The binder covers a surface of ribosome-binding factor A, from Eubacteriales, that spans a beta sheet, the helices beside it and a loop trailing from the last helix. The binder is a 63-residue minibinder with an extended N-terminal loop and three helices.

Target sequence: MPSNSNRIDRISEEVTRCLAELLPTVKDPRLSGPMLTVVRCEVTGDLRWCKVFLSVLGSYDEKQLKQGLKSASGFLRREVAHRLSLRYTPELIFVLDDSISRGAHISALINKLDIKPDEEDGNDADAQ

Starting binder sequence: DDDSVYIVNLTDEEFDAIEEKLERFLEQGGTKASLRKFLDDLGEESEDAKAFAFFLKIALDEQ

Folding the sequences together gives this model.
């Protein structure tokens, strides 16, 4: 298909909805202190990765929260695959709310700058 | 189960340091390959930096 953006957007929305329903059901005490809200998910075009943007409200220990999310990831991925009938479930990248805007800003630096592609057939290699 | 999961949760100081290094690298010019190597090296600094470096590599690959 010449455009995957509409399909990827729809998959991303379905994963967002699915994870928003599943995350509150996880009974890991490391996840029970703060209120965790799925803001959105963004699935990559190759369907290998899913960025899960989480809002975290309330007090928490960062190490325990990370360990809880790592522990829950297998369950979450399996349930997403089941509900969406996927052969392969994207791997999850959790981006917590203090990192959402900073991460997006730094990622935009990569997108705004004119980075030269590798392996061009050019006249002078140094000038590419 | 398989623990193939990345969690991005950096402090402001860590973001500031990474942003400064990236800006300096990009000001000198570069290729996708050299930027990917820079991100690989960045990811060796800590587990949190590894997750963020991978997050940035995804953005690079989608460019």
């Amino acid at each position: 298909m010449p455009s995957n953006s509409n399909r990827i957007d729809r998959i991303s929305e379905e994963v967002t909805r699915c994870l928003a329903e599943l995350l509150p059901t996880v009974k890991d005490p490391r996840l029970s202190g703060p209120m965790l809200t799925v803001v959105r998910c963004e699935v990559t075009g190759d369907l290998r990765w899913c960025k899960v943007f989480l809002s975290v409200l309330g007090s928490y220990d960062e190490k325990q929260l990370k360990q809880g999310l790592k522990s829950a990831s297998g369950f979450l991925r399996r349930e997403v695959a089941h509900r969406l009938s996927l052969r392969y479930t994207p791997e999850l990248i959790f981006v917590l709310d203090d990192s959402i805007s900073r991460g997006a800003h730094i990622s935009a630096l990569i997108n705004k700058l004119d980075i030269k592609p590798d392996e061009e057939d050019g006249n002078d290699a140094d000038a590419q | 189960d398989d623990d193939s999961v990345y969690i991005v949760n950096l402090t402001d100081e860590e973001f500031d340091a990474i942003e400064e290094k990236l800006e300096r690298f990009l000001e000198q010019g570069g290729t996708k390959a050299s930027l990917r190597k820079f991100l690989d090296d960045l990811g060796e600094e800590s587990e949190d930096a590894k997750a963020f470096a991978f997050f940035l590599k995804i953005a690079l690959d989608e460019q």

All structures and effects here come from a structure prediction model, and real binding may differ. Each design is made from the running best, initially the starting binder, and compared with it. Swaps always change binder residues, and the partners they touch belong to the target.

## Design 1

What happens when V8M, E19Y, D48W and I58E are combined?

Prediction: The effect is negative, and the model finds no reliable placement. Originally, Val8 packs against Val95, Glu19 and Asp48 form salt bridges with Arg102 and Lys66, and Ile58 rests on Trp49 and Ile93. Removing those charges or putting one on a greasy patch could each hurt.

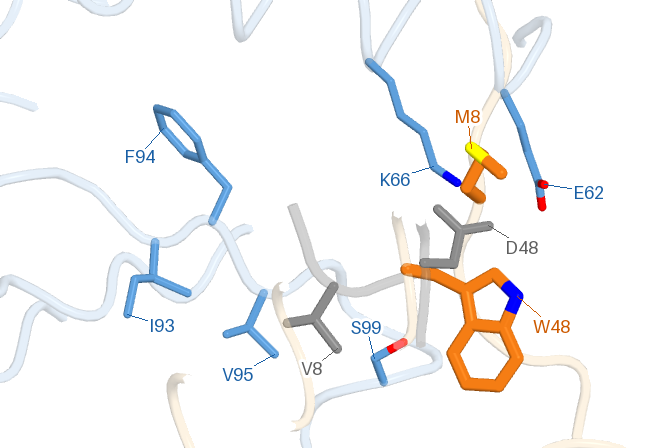
V8M and D48W in the earlier pose near Lys66, Phe94 and Val95, with old side chains gray, new ones orange and target residues blue. Only one of the repeated predictions is pictured each time, with dashes for its possible hydrogen bonds; the discussion ignores those that don't recur across predictions.

## Design 2

Does N9Q, in the N-terminal loop, make a difference?

Prediction: The effect is about neutral. Asn9 packs against Leu96. The longer glutamine keeps that contact, reaches Glu62 and hydrogen bonds to Tyr60, but these additions bring no clear benefit, and Asn9 stays.

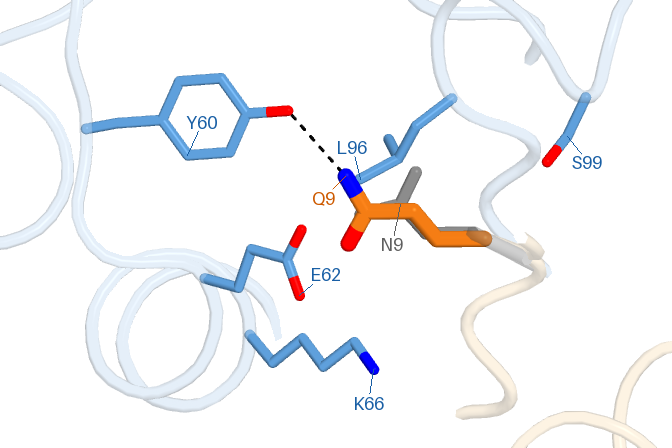
N9Q with target Tyr60, Glu62 and Leu96.

## Design 3

How does the binder fare with V5P, F52P, I58K and Q63M?

Prediction: It is less likely to bind, by the model, and its pose is uncertain. The original residues touch Lys70 (Val5), Gly103 and Ile106 (Phe52), Trp49 and Ile93 (Ile58), and the Ile110 backbone (Gln63). Proline within helix 3 is a plausible culprit, though no swap is isolated.

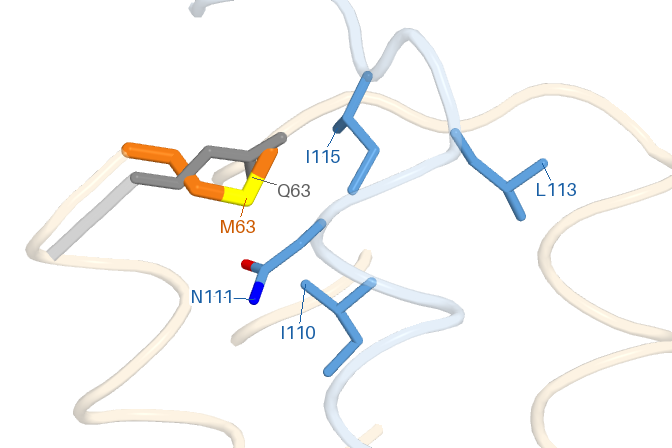
Q63M in the earlier pose, with target Ile110, Asn111 and Leu113.

## Design 4

What does F52Y do in helix 3?

Prediction: The effect is negative, with no dependable pose. Phe52 lies against Gly103 and Ile106, where glycine lets a ring come close to the target helix. Tyrosine adds only a hydroxyl, which suggests the spot lacks room or a polar partner for it.

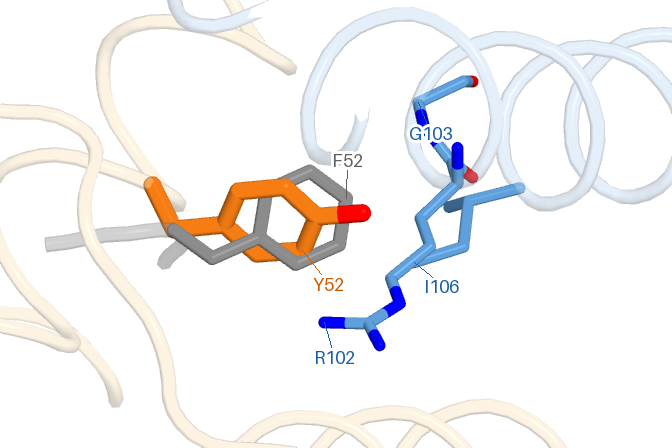
F52Y with target Gly103 and Ile106.

## Design 5

What follows from F15D in helix 1?

Prediction: Binding becomes less likely, by the model, which cannot settle on a complex. Phe15 covers Ser99, Arg102 and Ile106. Aspartate could in principle pair with the arginine, but losing the broad nonpolar ring probably matters more.

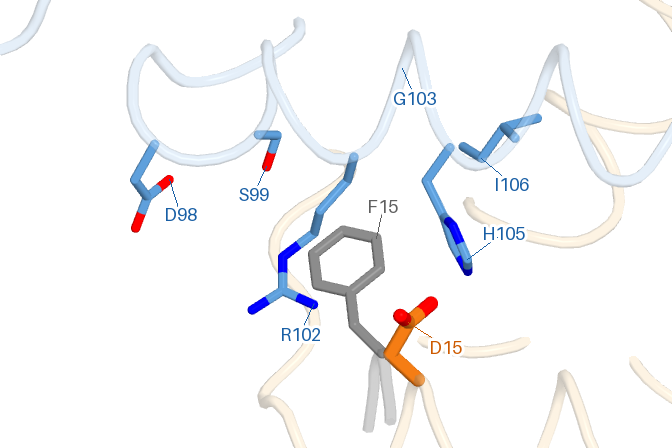
F15D with target Ser99, Arg102 and Ile106.

## Design 6

How does D48N in helix 3 compare?

Prediction: Its effect is negative, and the binder's position becomes unclear. Asp48 forms a salt bridge with Lys66. Asparagine has a similar shape but no charge, so the charge pairing appears to matter.

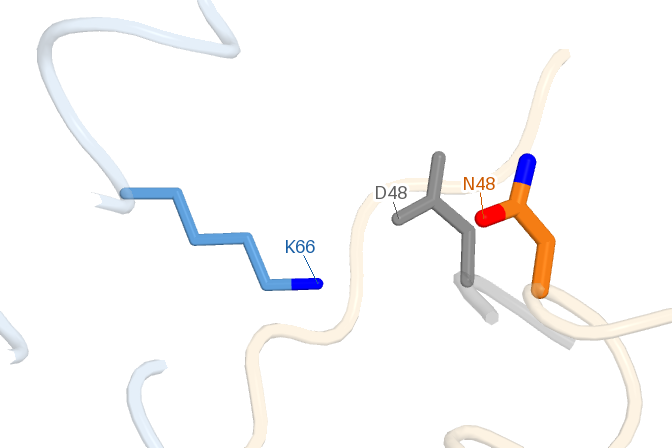
D48N with target Lys66.

## Design 7

What comes of V5N, Y6F, D16E and F55W together?

Prediction: This design is less likely to bind, by the model, and has no trustworthy pose. Beforehand, Val5 touches Lys70, Tyr6 lies on Trp49 and Ile93, Asp16 pairs with Arg102, and Phe55 fits among Lys51, Val95 and Gly103. Tryptophan may crowd that last site, but the cause is unresolved.

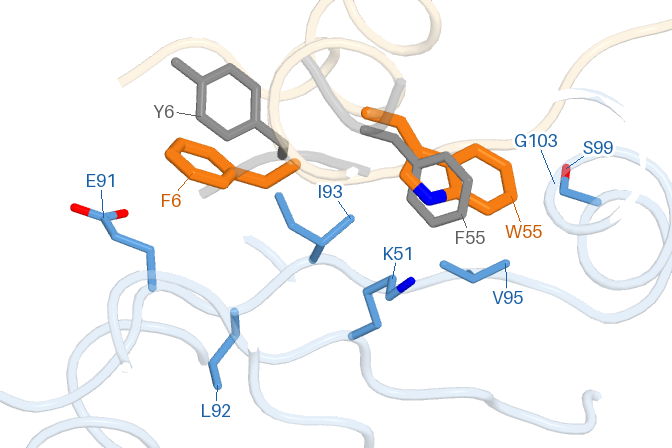
F55W and Y6F with target Lys51, Ile93, Val95 and Gly103.

## Design 8

What is the effect of L56Y in helix 3?

Prediction: It is negative, leaving no convincing complex. Leu56 nestles against Ile106, Ser107 and Ile110 on the target's last helix. A long, rigid ring with a polar tip probably fits there less well than leucine.

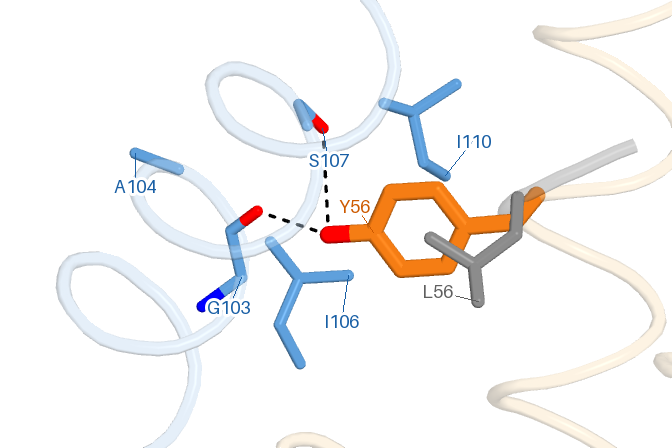
L56Y with target Ile106, Ser107 and Ile110.

## Design 9

How do V8N and I58Q play out?

Prediction: The pair makes binding less likely, by the model, and the pose is unresolved. Val8 packs on Val95 while its backbone bonds to Phe94 and Leu96 like an extra strand, and Ile58 covers Trp49 and Ile93. Both swaps put polar amides at nonpolar contacts, so either could be responsible.

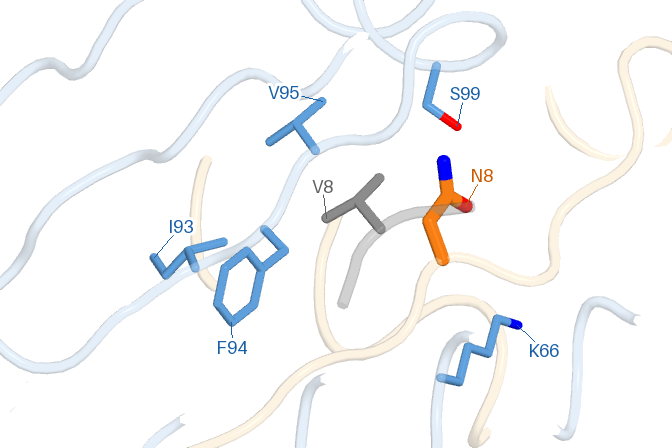
V8N in the earlier pose, with target Phe94, Val95 and Ser99.

## Design 10

Does V5S, near the N-terminus, change the picture?

Prediction: The effect is essentially nil. Val5 touches Lys70, whereas serine has no lasting partner, and binder Leu26 also loses Ile115. Both contacts seem dispensable. The starting binder remains the running best.

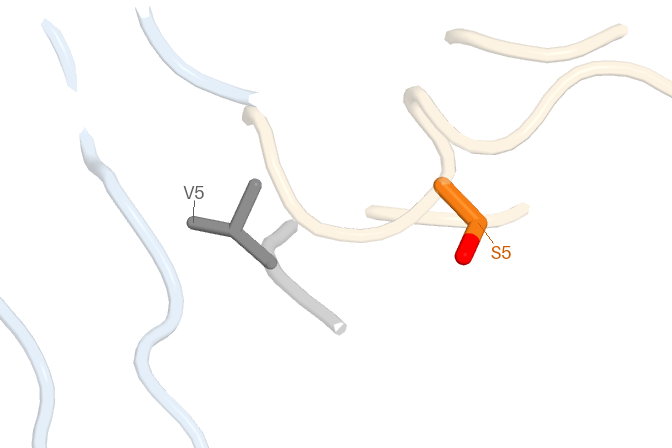
V5S with the old binder laid onto the new pose and no target residue near enough to draw.

## Design 11

What do the loop swaps Y6P and G30P bring?

Prediction: The effect is strongly positive, and this becomes the running best. Pro6 keeps Tyr6's packing on Trp49 and Ile93 and its backbone bond to Phe94. Pro30 loses Gly30's backbone bond to Lys116, and binder Leu26, Lys32 and Ala33 also lose contacts with the target's trailing loop. These changes do not explain the gain, though either proline may help by stiffening its loop.

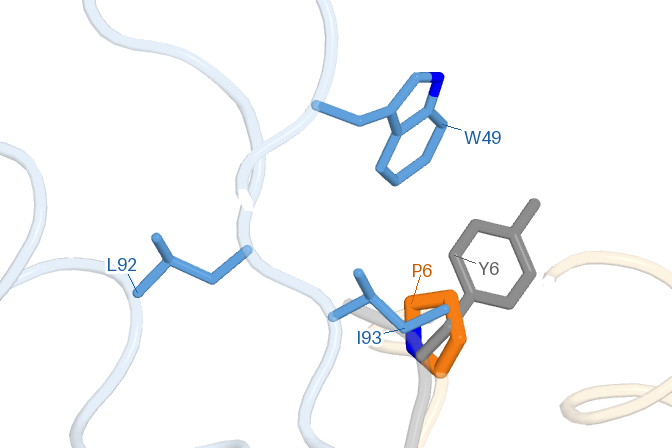
Y6P with target Trp49, Leu92 and Ile93.

## Design 12

Where do L10M, F55Y, L56M and Q63K take the binder?

Prediction: It is much less likely to bind, by the model, and cannot be placed reliably. In the running best, the Leu10 backbone bonds to Ser99, Phe55 lies between the sheet and Gly103, Leu56 meets Ile106 and Ile110, and Gln63 bonds to Ile110 and Asn111. Disturbed packing along the last helix is one possible cause.

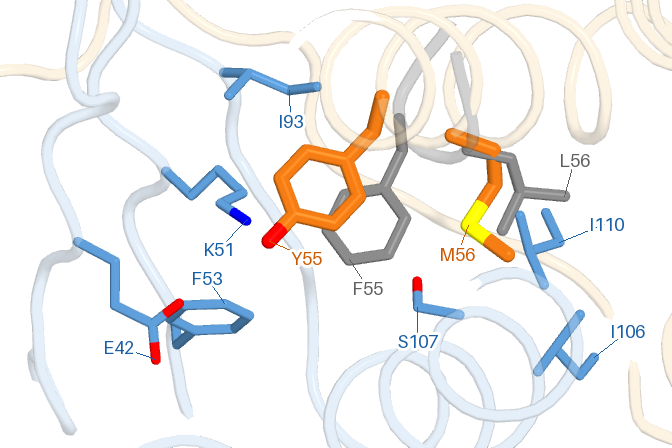
F55Y and L56M in the earlier pose, with target Lys51, Ile93, Ile106 and Ile110.

## Design 13

What happens with F54V in helix 3?

Prediction: The design is far more likely to bind, by the model, and becomes the running best. Phe54 touches only Trp49 at this stage, while valine reaches both Trp49 and Ile93. Binder Val8 gains Ile93 too, and Lys32 and Ala33 recover their backbone bonds to Lys116 and Asp118. The smaller side chain may let the binder seat more snugly.

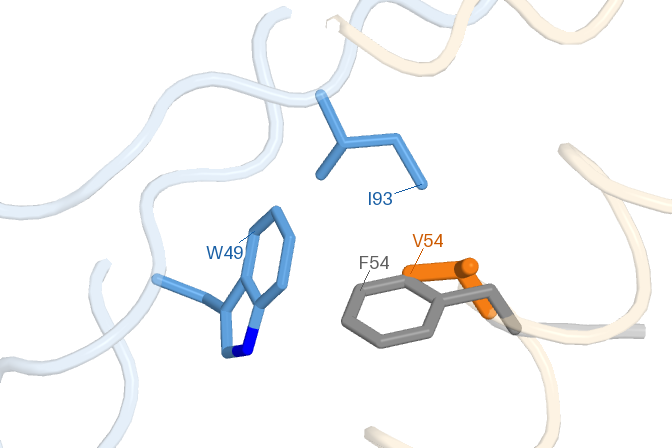
F54V with target Trp49 and Ile93.

## Design 14

How do D2P, T31S, K37R and F55Y perform together?

Prediction: The effect is positive, and all four carry forward. Positions 2 and 31 only graze the target and position 37 has no steady partner, before or after. Tyr55 keeps Phe55's packing on Lys51, Ile93, Val95 and Gly103 and adds a hydrogen bond to the Ala104 backbone. That bond may help, but F55Y is never tested alone and also appears in the unfavorable design 12.

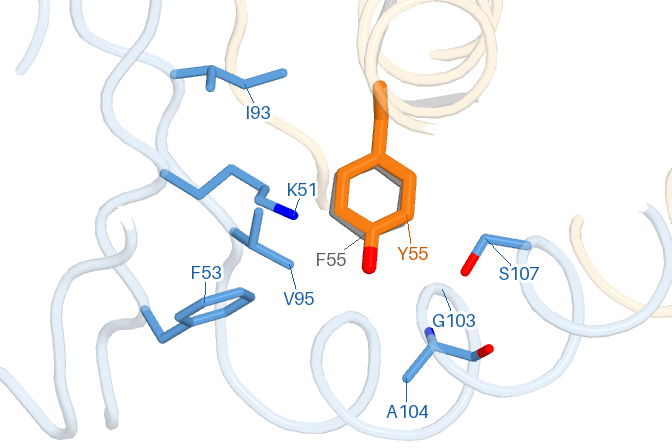
F55Y with target Lys51, Val95, Gly103 and Ala104.

## Design 15

What results from pairing E19Y with I58M?

Prediction: The effect is strongly negative. Tyr19 keeps Glu19's packing on Ile106 but loses its salt bridge to Arg102 and hydrogen bond to His105, and binder Asp16 also parts from Arg102. Met58 adds Thr44 and Lys51 to the Trp49 and Ile93 that isoleucine touches. The weakened polar network may contribute, though the two swaps cannot be separated.

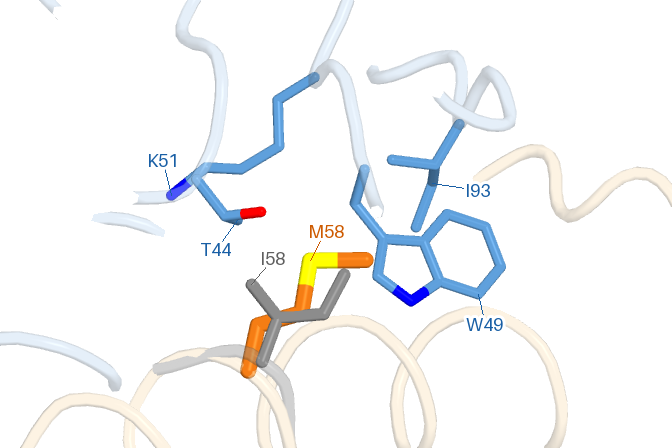
I58M with target Thr44, Trp49, Lys51 and Ile93.

## Design 16

What does F15W do in helix 1?

Prediction: The likelihood of binding is about unchanged, by the model, so Phe15 stays. Tryptophan keeps Arg102 and Ile106 and trades Ser99 for His105. Binder Asp16 and Glu19 lose their salt bridges to Arg102, while Val8, Leu10 and Leu22 gain contacts. The changes may offset one another, which suggests those salt bridges are replaceable.

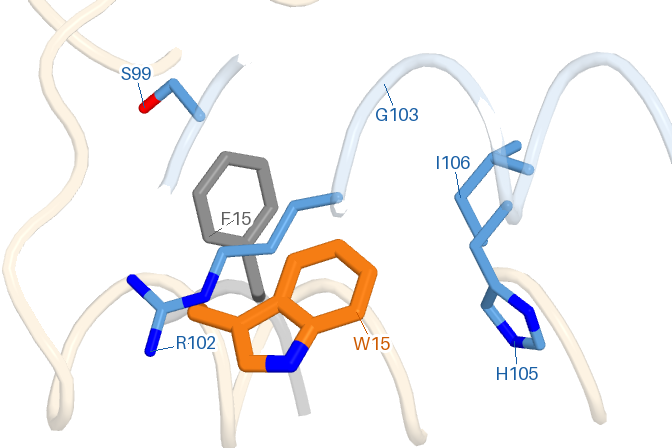
F15W with target Arg102, His105 and Ile106.

## What this target wants

The best overall is design 14, carrying D2P, Y6P, G30P, T31S, K37R, F54V and F55Y. It is far more likely to bind than the starting binder, by the model, and its interface is predicted with confidence.

Final binder sequence: DPDSVPIVNLTDEEFDAIEEKLERFLEQGPSKASLRRFLDDLGEESEDAKAFAVYLKIALDEQ

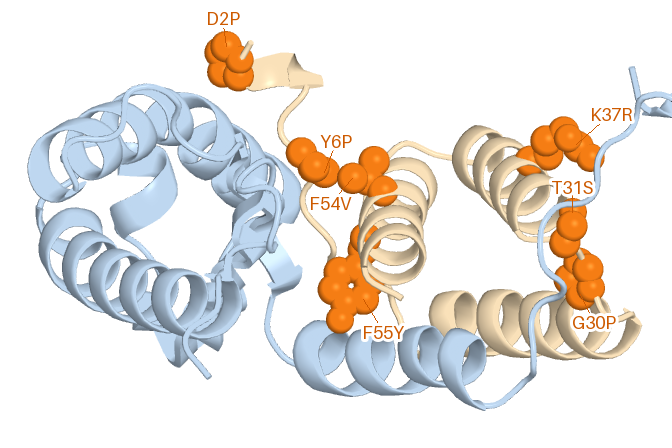
The final complex, with the target pale blue, the binder pale orange and side chains that differ from the start as orange spheres.

The predictions favor a binder whose residues 6 to 8 run along the target's sheet, with backbone bonds to Phe94 and Leu96. Compact nonpolar side chains suit the Trp49 and Ile93 patch: Pro6, Val54 and Ile58, with the clearest evidence for Val54. Along the last helix, they favor an aromatic ring at 15, phenylalanine at 52 and leucine at 56, all meeting Ile106. Tyr55 bridges sheet and helix, with its hydroxyl within reach of the Ala104 backbone.

Acidic residues complete the interface, with Asp48 facing Lys66 and Asp12, Asp16 and Glu19 around Arg102. Positions 5 and 9 tolerate the polar swaps tried alone.

The predictions argue against aspartate at 15, tyrosine at 52 or 56, and removing the charge at 48. Replacing Val8, Glu19 or Ile58 also looks risky, although that evidence comes only from combined swaps.